Engineer: The target is an AsnC family transcriptional regulator from Paracoccaceae bacterium, possibly just one domain of it.

Target sequence: MNCVFVQIRCKPGKIFQVAEEITLKEIQSELYSTSGTFDLLLKLYIPTDEDVGEFINDNLLNIKGIKRTLTTLTFKAF

Starting minibinder: SRPLSEEAIRILEEIMEIAKELGFEEEVRRFMPELEEIARRDEELLREILKGFRTLRRARKRGQEMRLIVVARKATLILRVERN

Predicted structure:
């Protein structure tokens, strides 16, 4: 499993709807509300044989209310 | 220091090829000593970094915003592909 973080900027008024949809899909390990340029921080575990970009496109970007995302790849936990 | 395996050399060459394709040649060249250190000590981590570079390339083609961060002993590499 590969750990990936996704920062999510939501359309105005859509933060709770997006968070609820993510929770209902049960794809997240952790999901947080954040301050700053993005509204949500999502922690995912993705099978090592799956393409990270495709997983996010198919499972996350179809959620109405998301304005943009930034995905951060990780390699090693300290 | 140990010499690099033939496989590690191939991986480093592919990383540089991807870097050139994405416009990150100078950044990766400066980081190459750290990648070579990783290659000598942890070839599995080097393979995971290559997978990360391949993923970053596909993200560019899809117009997805994605970044790759490699923390090494003496430097950190941060590469980011932007959405369309």

Analyst: All the structures and binding outcomes here are computed by a model, and none is measured.

Engineer: The first step changes the binder's isoleucine 49 to threonine and methionine 66 to glutamine. What happens?

Analyst: It ranks far lower, with no reliable bound structure. Ile49, in helix 3, lay against the target's Phe75, and Met66, in strand 1, against its Thr71 and Leu73. Polar replacements probably suit this greasy surface poorly, though either could be responsible.

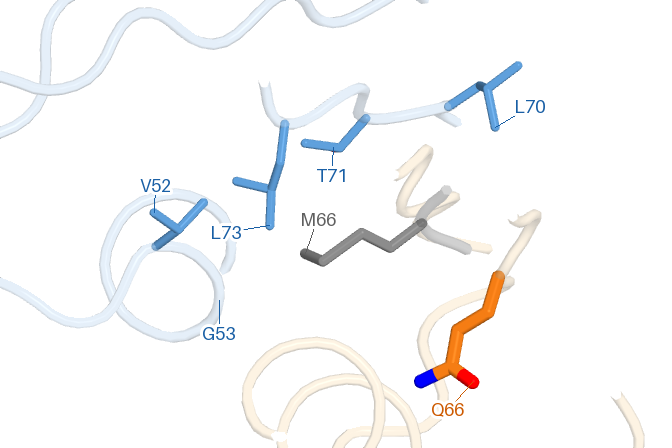
Methionine 66 to glutamine near the target's Thr71 and Leu73, with the old side chain gray, the new one orange and target residues blue. Dashes in these pictures mark polar contacts in a single prediction; the text goes by what most predictions agree on, which may be fewer bonds.

Engineer: What about threonine 55 to proline, glutamate 65 to leucine and arginine 67 to lysine?

Analyst: That is predicted to bind far worse, and the model cannot place it. Thr55 touched the target's Leu73 from helix 3, which proline could distort. Leucine gives up loop residue Glu65's salt bridge to the target's Arg68, and lysine alters a strand contact with its Thr72. These effects can't be separated.

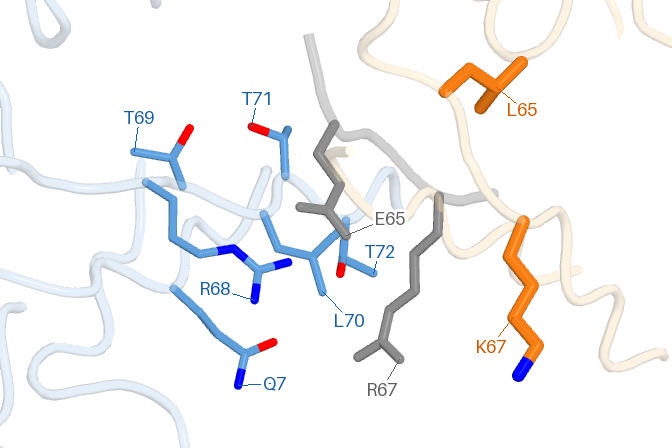
Arginine 67 to lysine and glutamate 65 to leucine, laid onto the earlier pose near the target's Arg68, Leu70 and Thr72.

Engineer: And aspartate 42 to alanine, glutamate 65 to lysine and arginine 67 to glutamate?

Analyst: The ranking hardly moves, so the working design stays. Loop positions 42 and 65 lose their salt bridges to the target's Lys76 and Arg68, but the backbone hydrogen bonds from 65 and 67 to its Thr71 and Leu73 survive. New binder contacts with the target's Ala77 may compensate, or backbone pairing may matter more than these charges.

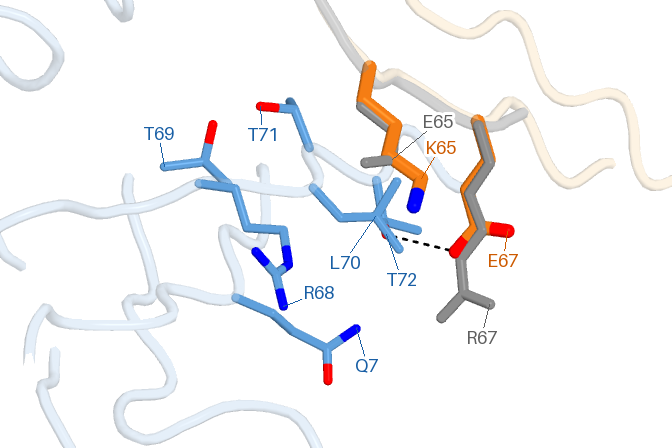
Arginine 67 to glutamate and glutamate 65 to lysine beside the target's Arg68, Leu70 and Thr72.

Engineer: Next, leucine 45 to isoleucine and methionine 66 to serine?

Analyst: By the model, it is far less likely to bind, and no dependable complex emerges. Leu45, in helix 3, only grazed the target's Phe75 and Lys76. I suspect the serine, which is too short and polar to cover the target's Thr71 and Leu73 as Met66 did.

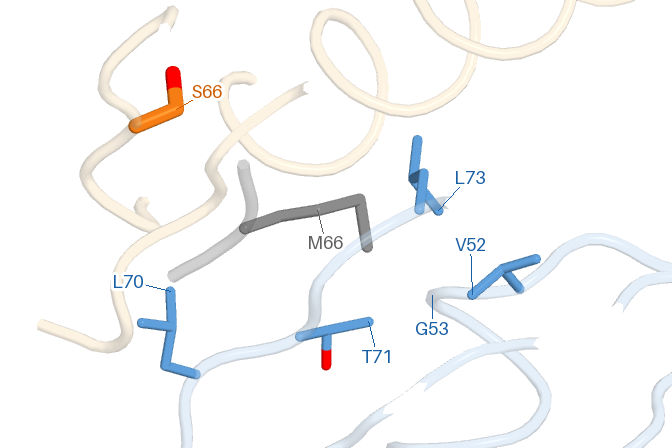
Methionine 66 to serine, laid onto the earlier pose near the target's Thr71 and Leu73.

Engineer: How do glutamine 64 to arginine and glutamate 65 to leucine fare?

Analyst: They are expected to hurt badly, leaving the binder's position uncertain. Loop residue Gln64 rested on the target's Gly53 and hydrogen-bonded to its backbone, a fit that arginine may not reproduce. Leucine at 65 has now appeared in two heavy losses, so it is also suspect.

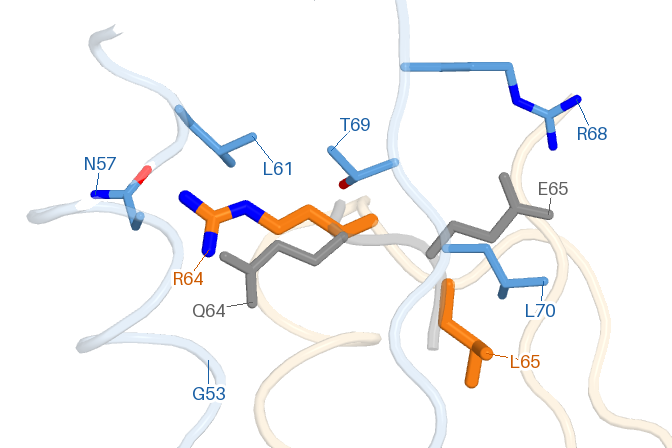
Glutamine 64 to arginine and glutamate 65 to leucine, laid onto the earlier pose near the target's Gly53, Asn57 and Arg68.

Engineer: Take alanine 39 to glycine with arginine 67 to methionine.

Analyst: Predicted binding is about the same, and neither is kept. Position 39, in helix 2, has no lasting target contact either way. Met67 drops a hydrogen bond to the target's Thr72 but lies against Thr72 and Leu70 and preserves the backbone pairing, so arginine seems dispensable.

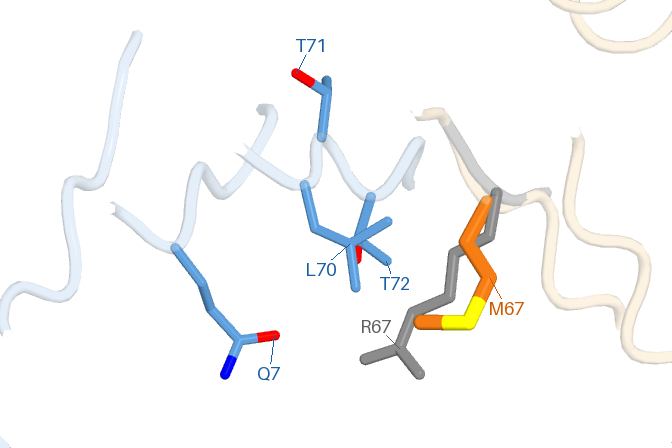
Arginine 67 to methionine beside the target's Leu70 and Thr72.

Engineer: What of arginine 67 to lysine and valine 71 to glutamate?

Analyst: This ranks higher and becomes the working design. Val71, in strand 1, touched only the target's Phe78. Glu71 also lies against Lys76, whose charge it complements, and forms backbone hydrogen bonds with the target's Phe75 and Ala77. Lys67 keeps its pairing, and the binder's Ile38, Leu45 and Glu48 gain contacts. Longer strand pairing plausibly explains the gain, though neither replacement is isolated.

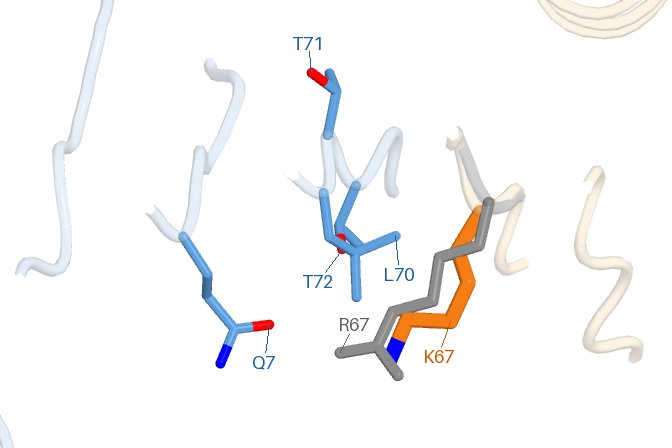
Arginine 67 to lysine beside the target's Leu70, Thr71 and Thr72.

Engineer: From there, methionine 66 to leucine and lysine 67 to methionine?

Analyst: The model expects a weaker binder. Both positions keep their target partners, although the binder's Glu71 slips off the target's Lys76, so the contacts explain little. Since methionine at 67 was tolerated earlier, branched leucine may fit the target's Thr71 and Leu73 less well than flexible Met66.

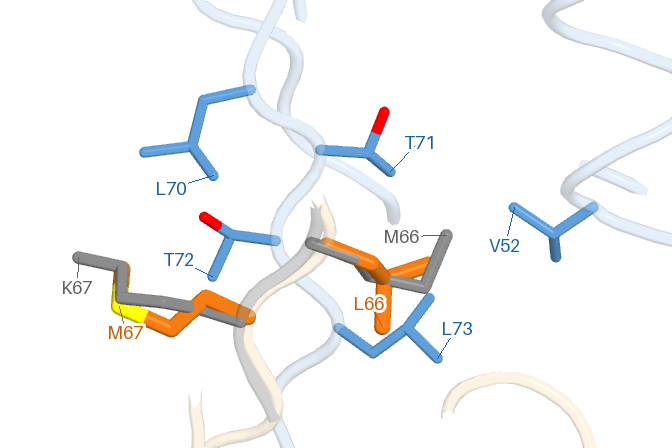
Lysine 67 to methionine and methionine 66 to leucine along the target's Leu70 to Leu73.

Engineer: Suppose we change threonine 55 to histidine, arginine 58 to tyrosine and glutamine 64 to phenylalanine.

Analyst: It ranks much lower, without a trustworthy docked structure. Tyrosine cannot make the salt bridge from Arg58, in helix 3, to the target's Asp51, and phenylalanine has no side-chain donor for its Gly53 backbone. Three rings may also crowd this region, but no single cause stands out.

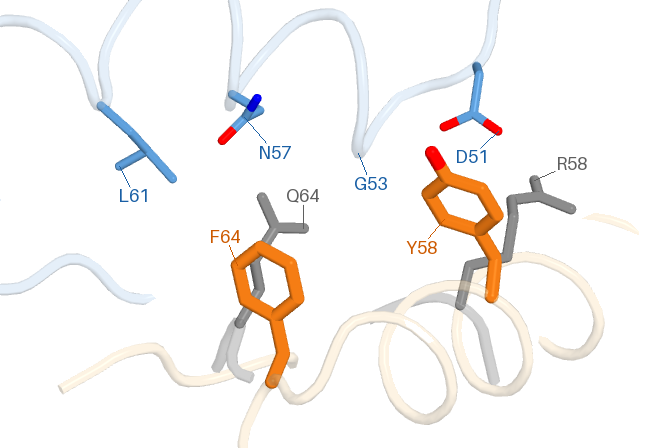
Glutamine 64 to phenylalanine and arginine 58 to tyrosine near the target's Asp51, Gly53 and Asn57.

Engineer: How about glutamate 48 to threonine, glutamate 65 to methionine and glutamate 71 to lysine?

Analyst: Together they are expected to hurt. Thr48, in helix 3, still touches the target's Phe75, and the backbone bonds hold. However, Met65 loses the salt bridge to the target's Arg68, and Lys71 leaves its Lys76, possibly through repulsion. Losing that bridge was tolerated before, which points tentatively toward 71.

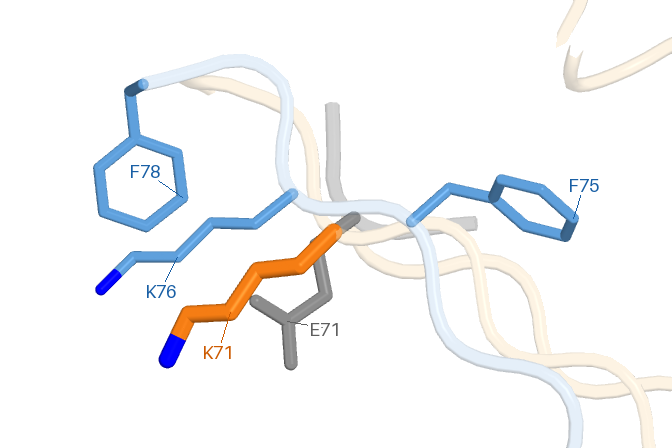
Glutamate 71 to lysine near the target's Phe75, Lys76 and Phe78.

Engineer: And lysine 51 to serine with glutamate 65 to proline?

Analyst: Binding is predicted to be far worse, and the model finds no settled arrangement. Lys51, in helix 3, only brushed the target's Thr48, whereas Glu65 bonded to its Thr71 backbone. Proline lacks an amide hydrogen and restricts the chain, so it probably disrupts the entry into the paired strand.

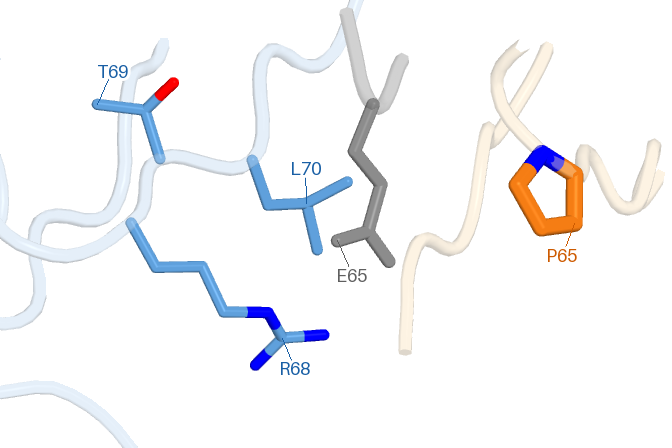
Glutamate 65 to proline, laid onto the earlier pose near the target's Arg68, Thr69 and Leu70.

Engineer: What comes of threonine 55 to asparagine, alanine 72 to serine and arginine 73 to proline?

Analyst: The model makes this more likely to bind, and all three enter the working design. Where Thr55 touched the target's Leu73, Asn55 rests on its Val52 and hydrogen-bonds to that backbone. The binder's Gln64 adds a bond to the target's Asn57. Positions 72 and 73, where strand 1 ends, only skim the target's Ala77. Asparagine's amide is the most visible explanation, but proline could also steady the loop.

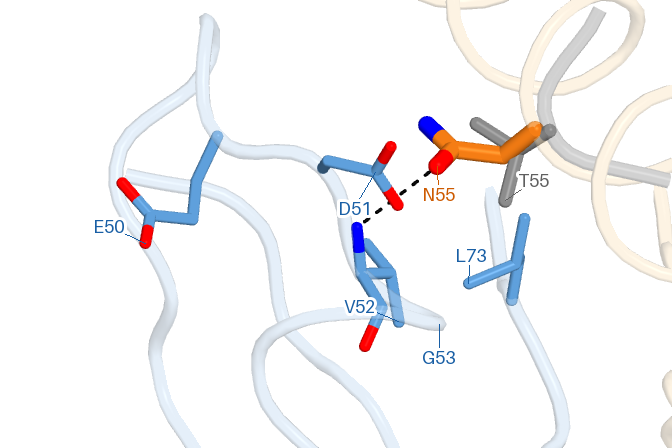
Threonine 55 to asparagine near the target's Glu50, Val52 and Leu73.

Engineer: Then glutamate 71 to proline and proline 73 to lysine?

Analyst: That is expected to be a far weaker binder. Pro71 still touches the target's Phe78 but loses the backbone bonds to Phe75 and Ala77, and Lys73 makes no stable contact. The binder's Ile38 and Leu45 also leave the target's Ala77. Proline inside the strand probably unzips this end of the interface.

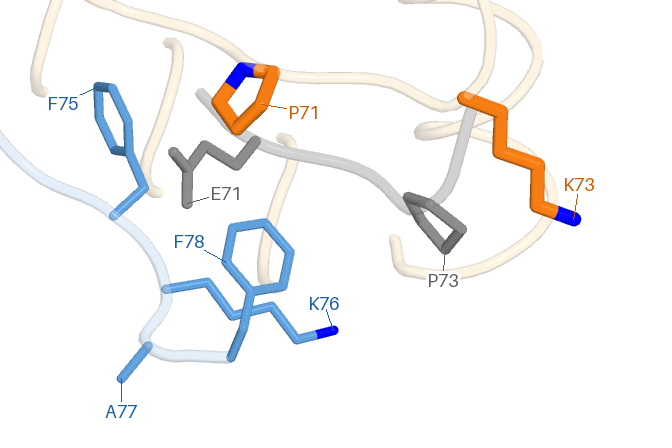
Glutamate 71 to proline and proline 73 to lysine near the target's Phe75 to Phe78.

Engineer: What about lysine 67 to phenylalanine and leucine 68 to phenylalanine?

Analyst: They rank lower. Both strand positions reach more of the target, with Phe67 adding Leu70 and Phe68 adding Leu73 to its Phe75 contact. Yet the binder's Glu65 loses its salt bridge to the target's Arg68 and its backbone bond to Thr71. The added bulk may pry that end of the strand loose.

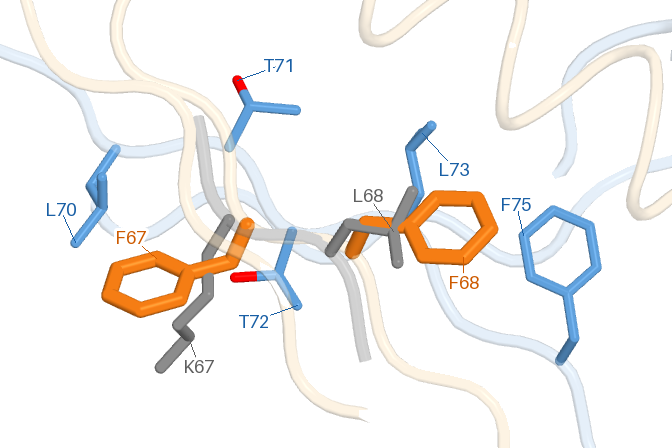
Lysine 67 to phenylalanine and leucine 68 to phenylalanine near the target's Leu70, Thr72, Leu73 and Phe75.

Engineer: Now isoleucine 38 to methionine and lysine 67 to alanine?

Analyst: The prediction is essentially level, so neither is adopted. Met38 meets the target's Ala77 from helix 2, as isoleucine did. Even alanine at 67 touches the target's Thr72 and bonds to Thr71 and Leu73, suggesting that this position contributes mainly its backbone.

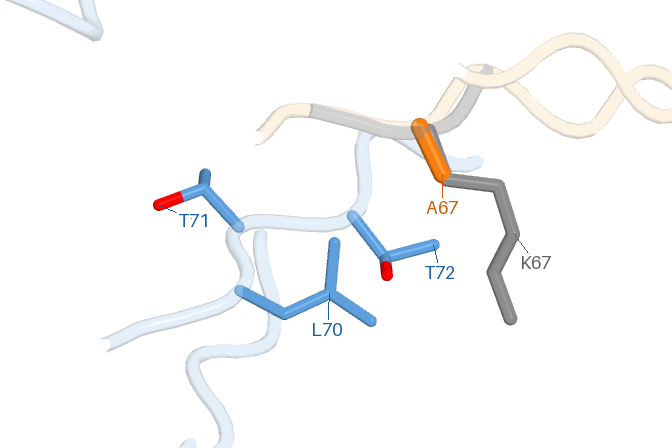
Lysine 67 to alanine beside the target's Leu70, Thr71 and Thr72.

Engineer: And arginine 58 to lysine with glutamate 65 to alanine?

Analyst: It ranks about the same, leaving the working design unchanged. Lys58 preserves the salt bridge to the target's Asp51. Ala65 loses the one to the target's Arg68 but retains the Leu70 contact and Thr71 backbone bond. That bridge again looks optional, so its loss alone is unlikely to explain the leucine variants.

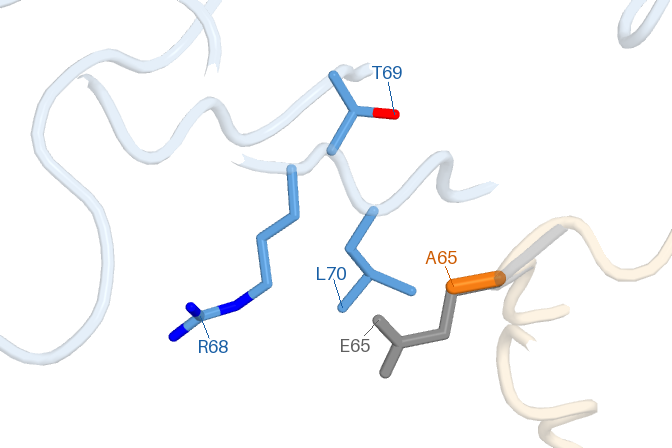
Glutamate 65 to alanine near the target's Arg68, Thr69 and Leu70.

Engineer: How do glutamate 48 to alanine and arginine 83 to isoleucine do?

Analyst: The pair is predicted to bind much worse, with no convincing placement. By this stage Glu48 hydrogen-bonds to the target's Asn2 and lies against its Thr48 and Phe75, while loop residue Arg83 scarcely reaches the target. Shortening 48 is the likelier cause, since alanine can neither make that bond nor span that surface.

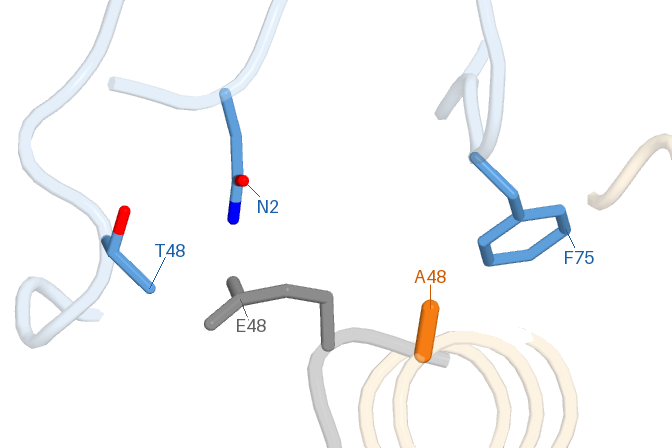
Glutamate 48 to alanine near the target's Asn2, Thr48 and Phe75.

Engineer: What about lysine 51 to asparagine and isoleucine 69 to methionine?

Analyst: These are expected to help, and both join the working design. Asn51 trades a salt bridge with the target's Asp49 for a hydrogen bond to its Thr48 backbone, and the binder's Asn55 gains one to the target's Glu50 backbone. Met69, in strand 1, leaves the target's Thr72 but stays paired with Leu73 and Phe75. Short amides may seat helix 3 better against this loop, though the credit can't be divided.

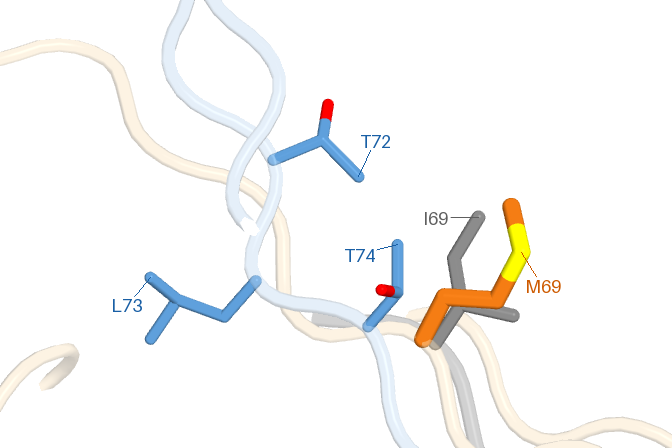
Isoleucine 69 to methionine beside the target's Thr72, Leu73 and Thr74.

Engineer: And leucine 45 to isoleucine with methionine 69 to tryptophan?

Analyst: The model sees no real difference, so neither is kept. Trp69 adds contact with the target's Thr72 and Thr74, while Ile45 keeps its Ala77 contact but loses Phe75, and the binder's Glu71 leaves the target's Lys76. These changes may cancel. Tolerance of Ile45 here also points to Ser66 as the earlier problem.

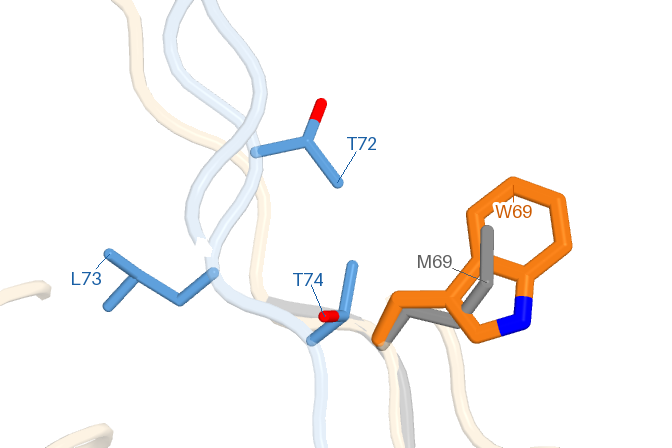
Methionine 69 to tryptophan beside the target's Thr72, Leu73 and Thr74.

Engineer: Which design comes out best overall?

Analyst: The working design carrying Asn51, Asn55, Lys67, Met69, Glu71, Ser72 and Pro73. It ranks far higher than the start, and its predicted interface is confident.

Final sequence: SRPLSEEAIRILEEIMEIAKELGFEEEVRRFMPELEEIARRDEELLREILNGFRNLRRARKRGQEMKLMVESPKATLILRVERN

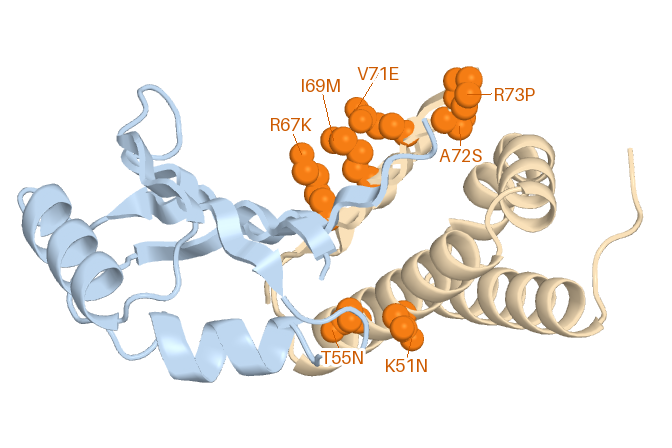
The whole final complex, with the target pale blue, the binder pale orange and side chains that differ from the start as orange spheres.

Engineer: So what does this target want from a binder?

Analyst: The predictions favor backbone pairing from binder positions 65, 67, 69 and 71 to the target's Thr71 through Ala77. Side chains at 67 and 69 can vary considerably, while glutamate is favored at 71, beside the target's Lys76. Between them, hydrophobic Met66, Leu68 and Val70 cover the target's Leu73 and Phe75, helped by the binder's Leu45 and Ile49.

Around the target's Thr48 to Asn57, they favor hydrogen-bonding amides at binder positions 51, 55 and 64, and positive charges at 58 and 62 facing the target's Asp51. The binder's Glu48, reaching the target's Asn2, also looks worth keeping.

They disfavor proline at binder positions 55, 65 and 71, leucine at 65, polar residues or leucine at 66, and rings introduced together at 55, 58 and 64 or at 67 and 68. Every step combined replacements, so these preferences for individual positions remain inferences.